Scientist: The surface this antibody Fv covers is mostly helical, with hydrophobic side chains set among charged ones. It belongs to an extradiol ring-cleavage dioxygenase LigAB LigA subunit domain-containing protein from Chloroflexota.

The target: MSSLQLNAIATRALLDNQFQAAILNGPRRERLNDFDLSEEEIEAVMSIEAPNVDLFIRRLGHLMTTPHLAA

The starting binder: VH: QVQLVQSGAEVKKPGASVKVSCKASGYTFTDYLINWVRQATGQGLEWMGGMIVENGETGYAQKFQGRVTMTTNTAISTAYMELSSLRSEDTAVYYCVRQLNIFLPKNFGIALDPWGQGTLVTVSS VL: QSVLTQPPSASGTPGQRVTISCSGSSSNIGAFGVSWYQQLPGTAPKLLIYSNNKRPSGVPDRFSGSKSGTSASLAIGGLQSEDEADYYCAAADSSSNTLGVFGGGTRLTVL

Co-folded model of the target and the binder:
């Protein structure tokens, strides 16, 4: 997963309350379709458990260190 | 070299609109985000909004919601910021700035580099 | 009123070490990386520090940053006359949905 897509997701989660709500507590997969992600990458983001946007972004960043998810 | 070059100074009357352009060179325009920040004379920096250039999605500071529109023309690597219903309080230097794609593994943060040279917008009656 | 609080001014003499503080909250400095910007008179700001303590290429190592809790600090060692400028801290803020909340700025005078 490229740093561009991760940076864009994190940025959007901070900028947009509707996107943030969807990512944390709503139709996350539907929102992720707005990004250039493979199905494997989508499933990795879908596996993130976070109670708030801070922790979501932090865990999103850890996907950059996973070799098979690096872009 | 990575560079952002902005359109020239503007003088406007209250109630008018202004559109500032920002041409990027030296990097792949769609690989980064663009932010707009303004600075009134003798005052601090104020974030106005940002855009994910790749897909056109924007976010605006609440203060400017409804008055600002940020757009791009990716064919010419150019970003635009339009501010409507201008008031004297909108007199400021307006900067476009690239947001770097920094690695996020515990410490998401913005890094703004480079900045455009700034565009003075003067609103006076 | 700026979300991040900086002293409005600071001063030092050539060769001194000066620090500039930046105070925020758990939703900004406490959660996200801090960046610092130098603005020389009549110019656009320039990135000085990102991710709390990292320098981009071309920034001298006499500039350093740190963060503890909800506060950040910029240190300038070996102060030089060309360091006379305005300095701004910035961070993202999860409570206000903004990419960048800025401090009010600190005007550094080199005596």
């Amino acid at each position: 997963m490229s740093s561009l897509q991760l940076n864009a997701i994190a940025t959007r989660a901070l900028l947009d309350n509707q996107f943030q709500a969807a990512i944390l507590n709503g139709p996350r997969r539907e929102r992720l379709n707005d990004f250039d992600l493979s199905e494997e990458e989508i499933e990795a983001v879908m596996s993130i458990e976070a109670p708030n946007v801070d922790l979501f972004i932090r865990r999103l960043g850890h996907l950059m260190t996973t070799p098979h998810l690096a872009a | 070299q990575v560079q952002l070059v902005q359109s020239g100074a503007e003088v406007k009357k209250p109630g008018a609109s202004v559109k500032v352009s920002c041409k990027a060179s030296g990097y792949t325009f769609t690989d980064y985000l663009i932010n707009w920040v303004r600075q009134a004379t003798g005052q601090g920096l104020e974030w106005m909004g940002g855009m994910i250039v790749e897909n056109g999605e924007t976010g605006y500071a609440q203060k400017f919601q409804g008055r600002v529109t940020m757009t791009t023309n990716t064919a010419i690597s150019t970003a635009y910021m339009e501010l409507s219903s201008l008031r004297s309080e909108d007199t400021a230097v307006y900067y476009c700035v690239r947001q770097l794609n920094i690695f996020l593994p515990k410490n998401f943060g913005i890094a703004l580099d480079p900045w455009g040279q700034g565009t003075l917008v003067t609103v006076s009656s | 009123q700026s979300v991040l609080t900086q002293p409005p001014s600071a001063s030092g003499t050539p060769g001194q070490r000066v620090t500039i503080s930046c105070s925020g909250s758990s939703s900004n400095i406490g959660a996200f990386g801090v960046s610092w910007y130098q603005q020389l008179p009549g110019t656009a700001p320039k990135l000085l520090i990102y991710s709390n303590n990292k320098r981009p290429s071309g920034v001298p190592d006499r500039f350093s940053g740190s963060k503890s809790g909800t506060s950040a600090s910029l240190a300038i060692g070996g102060l030089q006359s060309e360091d006379e400028a305005d300095y701004y801290c910035a961070a993202a803020d999860s409570s206000s949905n903004t990419l960048g909340v800025f401090g009010g700025g600190t005007r550094l005078t080199v005596l």

Colleague: Every structure and outcome here is computed, not measured. H: and L: mark the binder's heavy and light chains, and unprefixed residues are the target's. Numbering runs sequentially along each chain.

Scientist: The first candidate is H:Glu54→Met + H:Lys106→Gly. The CDR-H2 glutamate hydrogen-bonds to Gln5 near Asp36, and the CDR-H3 lysine grazes Arg58 and His62. What happens to affinity?

Colleague: Predicted affinity rises, making this the current lead, on which candidates build until one beats it. Methionine rests against Leu4, Gln5 and Phe35, while glycine stays marginal. Trading repulsion from Asp36 for hydrophobic contact may help, though neither edit is isolated.

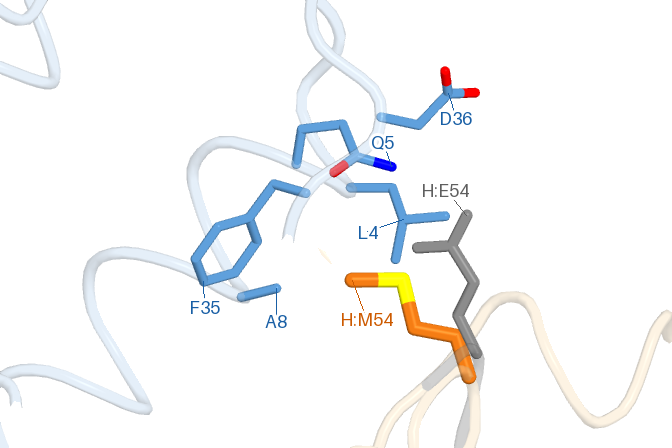
H:Glu54→Met near Leu4, Gln5, Phe35 and Asp36, with the old side chain gray, the new one orange and target residues blue. Throughout, dashed lines are the polar contacts of just the one model drawn; the text follows the consensus of the predictions, so the two can differ.

Scientist: H:Pro105→Arg replaces a CDR-H3 proline that brushes Gly61, His62 and Met64. Which way does binding move?

Colleague: Downward, in the prediction. Arginine only skims His62 and Thr65, and H:Phe103 loses Leu6 and Leu60. Proline's rigidity may help position that phenylalanine.

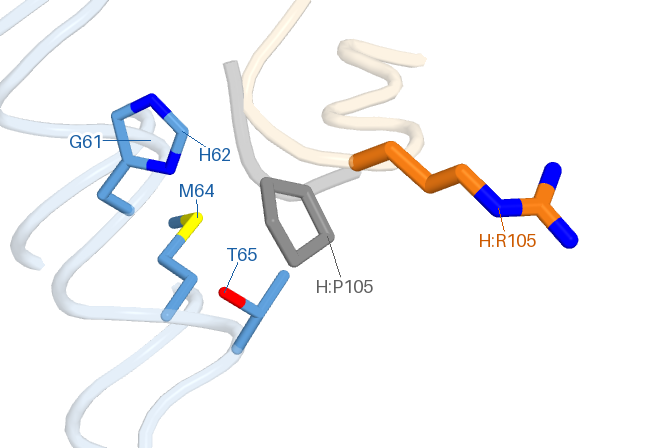
H:Pro105→Arg beside Gly61, His62, Met64 and Thr65.

Scientist: In CDR-H3, H:Asn101 touches Ser3 and Leu4 and hydrogen-bonds to Asn7. Would H:Asn101→Trp make binding worse or better?

Colleague: Far worse, as modelled. Tryptophan meets Asn7, Ala10 and Leu14 and hydrogen-bonds to Thr11, but H:Phe103 loses Ala10 and Leu60. The bulky ring probably displaces its neighbour.

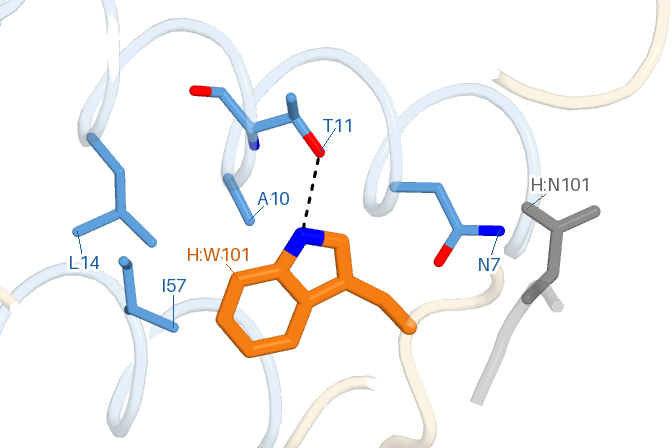
H:Asn101→Trp near Asn7, Ala10, Thr11 and Leu14, with the old binder laid onto the new pose.

Scientist: H:Gln99→Arg + H:Asn101→Trp pairs that edit with one at a CDR-H3 glutamine lightly touching Asn7 and Thr11. Does it hurt binding?

Colleague: Yes, predicted binding suffers badly. Neither new residue can be placed reliably, so contacts offer no explanation, but arginine does not rescue the tryptophan.

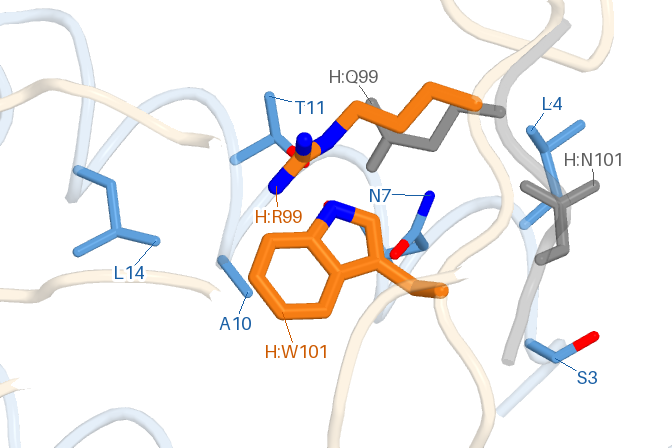
H:Gln99→Arg + H:Asn101→Trp laid onto the earlier pose, near Ser3, Leu4, Asn7 and Thr11.

Scientist: In CDR-L3, L:Leu99 lies against Thr11, Leu14 and Leu15. After L:Leu99→Ile, does the binder attach better?

Colleague: No, it is predicted to attach less well. Isoleucine loses Leu14, and H:Phe103 loses Leu6, despite gains elsewhere. Branching closer to the backbone may fit this hydrophobic patch poorly.

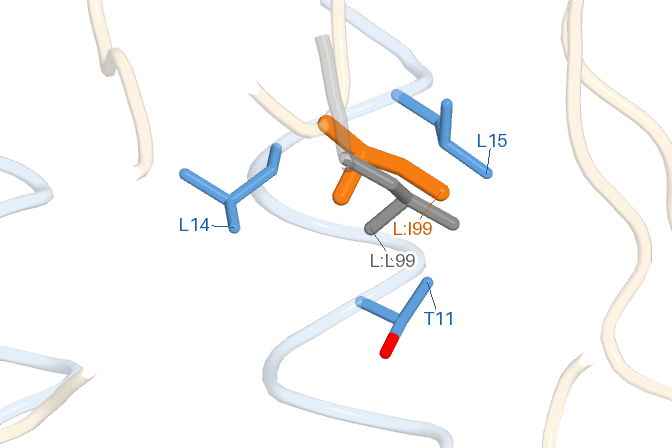
L:Leu99→Ile against Thr11, Leu14 and Leu15.

Scientist: H:Gly59→Pro + L:Leu99→Ile also changes a CDR-H2 glycine that just reaches Leu15. What happens to affinity?

Colleague: Computed affinity falls. Proline settles against Leu15, but isoleucine now keeps only Leu15. Both isoleucine candidates give up Leu14, suggesting that leucine's shape matters here.

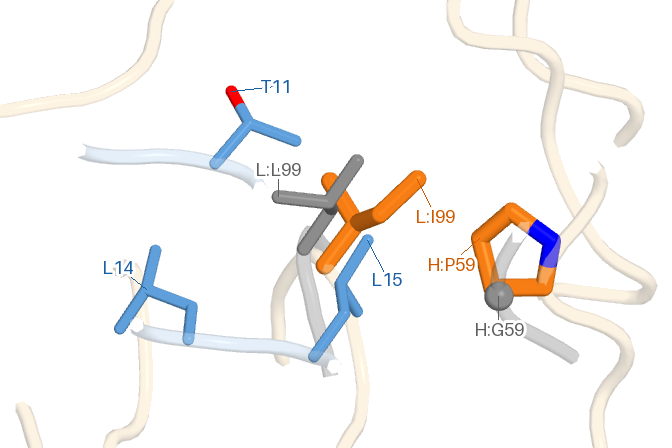
H:Gly59→Pro + L:Leu99→Ile with Thr11, Leu14 and Leu15.

Scientist: H:Ile110→Val + L:Lys54→Glu changes CDR-H3 and CDR-L2 residues with no consistent target contact. Which direction does binding take?

Colleague: Upward, by prediction, and both edits join the current lead. Neither new residue holds the target, although the H:Ile102 backbone gains a hydrogen bond to Asn7. The effect may be indirect, and the contacts don't say which edit causes it.

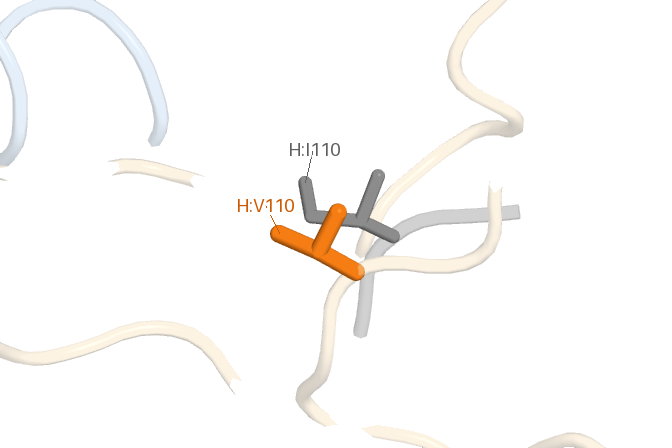
H:Ile110→Val, with no target residue near enough to draw.

Scientist: Take H:Phe103→Thr + L:Ser94→Gly. The CDR-H3 phenylalanine nestles among Leu6, Asn7, Ala10, Ile57, Leu60, Gly61 and Met64, and the CDR-L3 serine hydrogen-bonds to Asp54. Worse or better?

Colleague: Predicted binding is much worse. Threonine only grazes Ser3 and Met64, and glycine loses the Asp54 bond. Emptying a largely hydrophobic pocket is probably costly, though both edits may contribute.

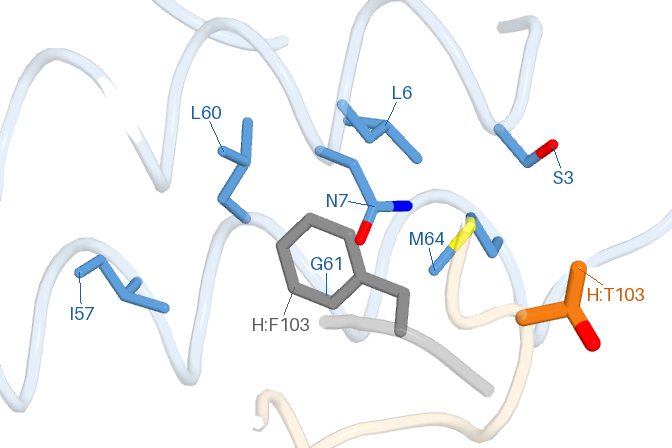
H:Phe103→Thr among Leu6, Asn7, Ile57, Leu60 and Met64.

Scientist: H:Met54 now touches Gln5, while L:Asn97 in CDR-L3 hydrogen-bonds to Asn17 and the Leu14 backbone. Does H:Met54→Lys + L:Asn97→Gly hurt?

Colleague: Yes, it hurts modelled binding. Lysine finds no lasting contact, and glycine merely brushes Leu14 and Leu15. Lost packing, lost hydrogen bonds or both could be responsible.

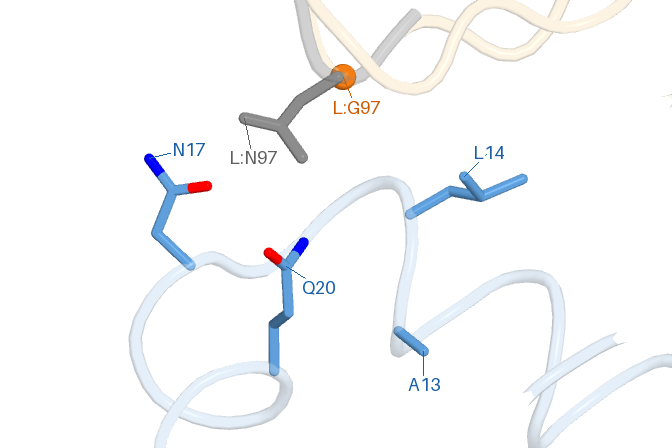
L:Asn97→Gly near Ala13, Leu14, Asn17 and Gln20.

Scientist: H:Asn101 now touches Asn7 and bonds to the Ser3 backbone, and L:Phe32 in CDR-L1 covers Leu14 and Ile57. Does H:Asn101→Gly + L:Phe32→Tyr attach better?

Colleague: No, it is expected to attach about as before, so the current lead stays. Glycine gives up the Ser3 bond, while tyrosine keeps the ring's contacts and adds a hydrogen bond to Asp54. A loss and a gain may cancel.

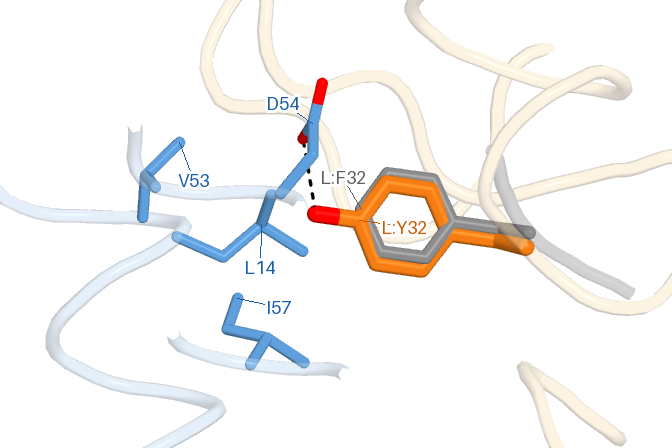
L:Phe32→Tyr beside Leu14, Val53, Asp54 and Ile57.

Scientist: H:Asp31→Val + H:Phe103→Tyr alters a CDR-H1 contact with Leu4 and the ring in the pocket. What happens to affinity?

Colleague: Predicted affinity falls sharply. Valine still meets Leu4, but tyrosine loses Leu6, Ile57 and Leu60. Its hydroxyl may suit that hydrophobic lining poorly, though valine could share the blame.

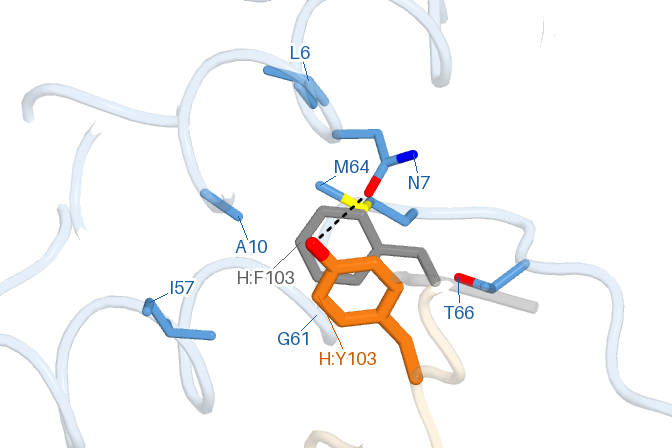
H:Phe103→Tyr near Leu6, Asn7, Ala10, Ile57 and Met64.

Scientist: H:Asp31→Ile + L:Gly30→Glu changes that same Leu4 contact and a CDR-L1 glycine skimming Arg58. Which way does binding go?

Colleague: Steeply downward, as computed. No dependable pose emerges, so the cause is unclear. Both candidates replacing H:Asp31 fare badly, but each carries another edit.

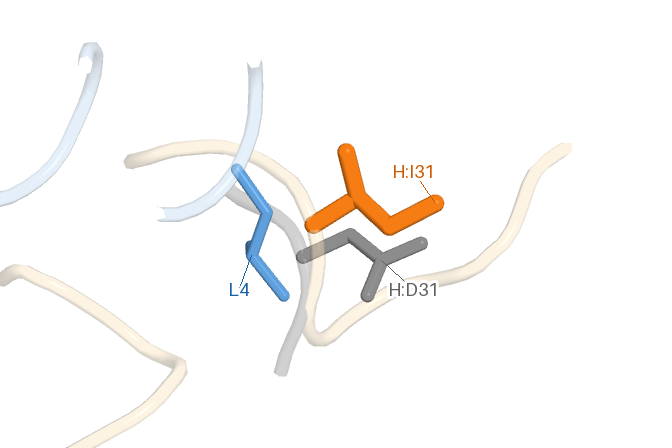
H:Asp31→Ile beside Leu4.

Scientist: In CDR-H3, H:Phe108 leans on Ile57 and Arg58. Would H:Phe108→Leu + L:Gly30→Ser, again replacing the glycine by Arg58, be worse or better?

Colleague: Neither, in the prediction, and the current lead stands. Leucine keeps Ile57 and Arg58, while serine makes no persistent contact. An aromatic ring seems dispensable here.

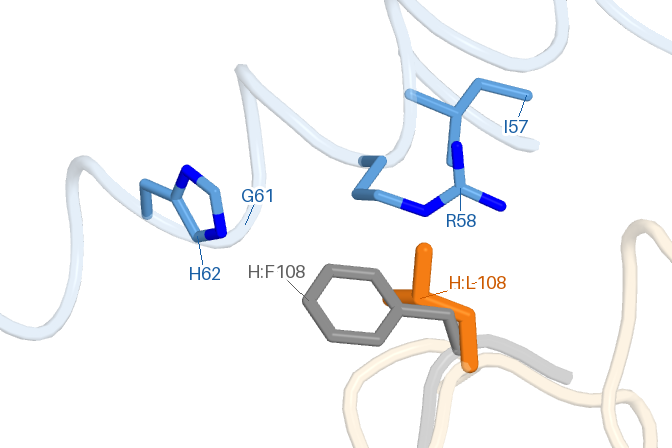
H:Phe108→Leu with Ile57, Arg58, Gly61 and His62.

Scientist: H:Glu57 in CDR-H2 forms a salt bridge with Arg12, though it sits near Asp16, and L:Ser94 bonds to Asp54. Does H:Glu57→Leu + L:Ser94→Thr hurt?

Colleague: Yes, predicted binding weakens. Leucine touches Arg12 without pairing with its charge, and threonine meets Val53 instead of bonding to Asp54. Nonpolar contact apparently fails to replace those polar links, although the edits can't be separated.

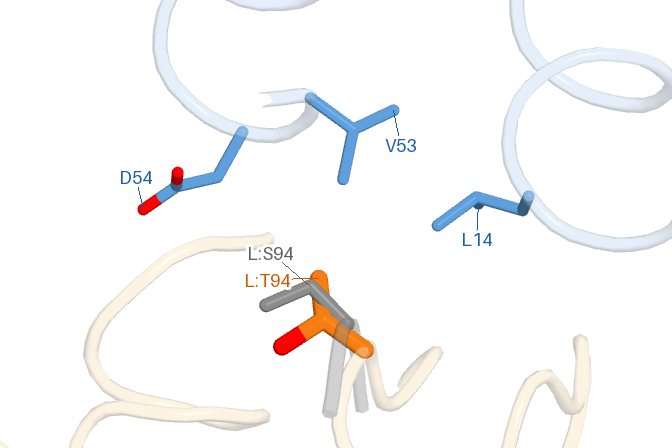
L:Ser94→Thr near Leu14, Val53 and Asp54.

Scientist: H:Asn101→Leu + L:Asn97→Trp replaces the heavy-chain asparagine bonded to Ser3 and the light-chain one bonded to Leu14 and Asn17. Does it attach better?

Colleague: No, it is predicted to attach far less well. The pose is too uncertain to read contacts from. Larger hydrophobic groups may simply not suit these hydrogen-bonding positions.

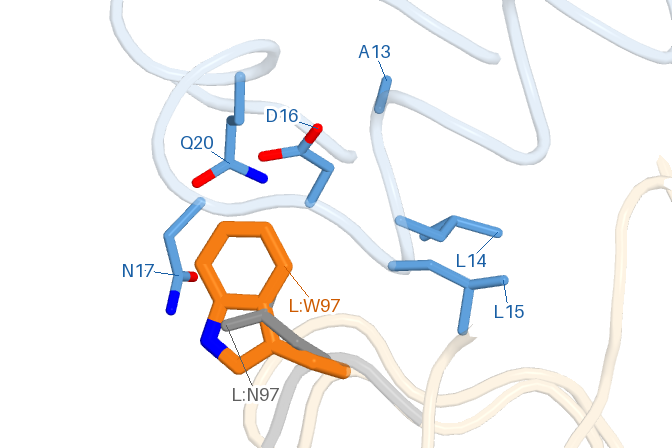
L:Asn97→Trp near Leu14, Leu15, Asn17 and Gln20.

Scientist: H:Asn107→Asp changes a CDR-H3 residue with no regular target contact. What happens to affinity?

Colleague: Modelled affinity rises, and this becomes the current lead. Aspartate forms a salt bridge with Arg58, and H:Ile102 gains Thr11, although L:Asn97 loses its Leu14 bond. Adding a complementary charge with almost no change in size likely explains the gain.

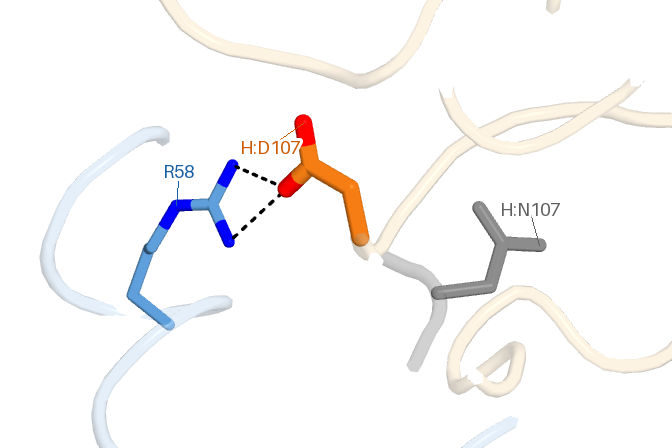
H:Asn107→Asp beside Arg58.

Scientist: H:Phe103 still fills the pocket lined by Leu6, Ala10, Ile57, Leu60 and Met64. With H:Phe103→Tyr alone, which way does binding move?

Colleague: Downward, by prediction. Tyrosine hydrogen-bonds to the Ile57 backbone but loses its packing against Ile57 and Met64. The new bond probably doesn't repay the cost of burying a hydroxyl and disturbing the fit.

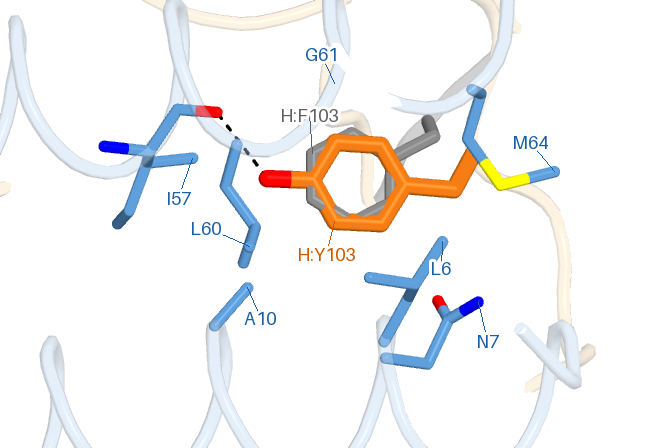
H:Phe103→Tyr among Leu6, Ala10, Ile57, Leu60 and Met64.

Scientist: Which design is best overall?

Colleague: The one carrying H:Glu54→Met + H:Lys106→Gly + H:Asn107→Asp + H:Ile110→Val + L:Lys54→Glu. It is predicted to bind far better than the start, with a confidently modelled interface.

Its sequence: VH: QVQLVQSGAEVKKPGASVKVSCKASGYTFTDYLINWVRQATGQGLEWMGGMIVMNGETGYAQKFQGRVTMTTNTAISTAYMELSSLRSEDTAVYYCVRQLNIFLPGDFGVALDPWGQGTLVTVSS VL: QSVLTQPPSASGTPGQRVTISCSGSSSNIGAFGVSWYQQLPGTAPKLLIYSNNERPSGVPDRFSGSKSGTSASLAIGGLQSEDEADYYCAAADSSSNTLGVFGGGTRLTVL

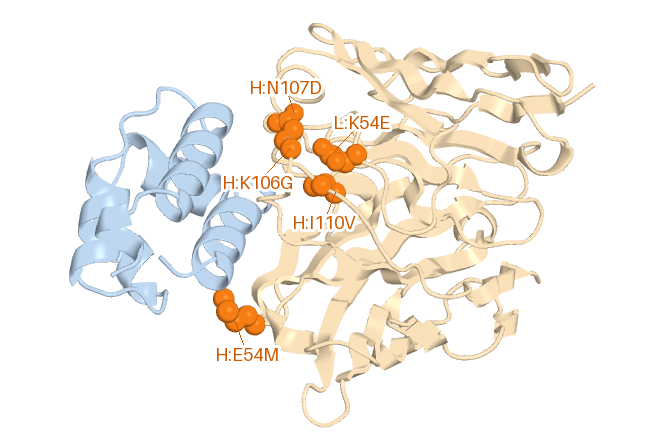
The final complex, with the target pale blue, the binder pale orange and side chains that differ from the start as orange spheres.

Scientist: What does this target want from a binder?

Colleague: The predictions favor a closely fitted hydrophobic centre: phenylalanine at H:103 among Leu6, Ala10, Ile57, Leu60 and Met64, and leucine at L:99 against Thr11 and Leu15. H:Leu33, H:Trp47 and H:Ile52 also cover that patch, though no candidate varies them.

Around it, they favor complementary partners, most clearly aspartate at H:107 for Arg58. Paired edits give less certain support to glutamate at H:57 for Arg12, serine at L:94 for Asp54 and methionine at H:54 by Gln5.

They argue against bulk at H:101 and arginine in place of H:Pro105, both of which disturb H:Phe103. Even conservative swaps in the centre, tyrosine at H:103 or isoleucine at L:99, cost predicted binding.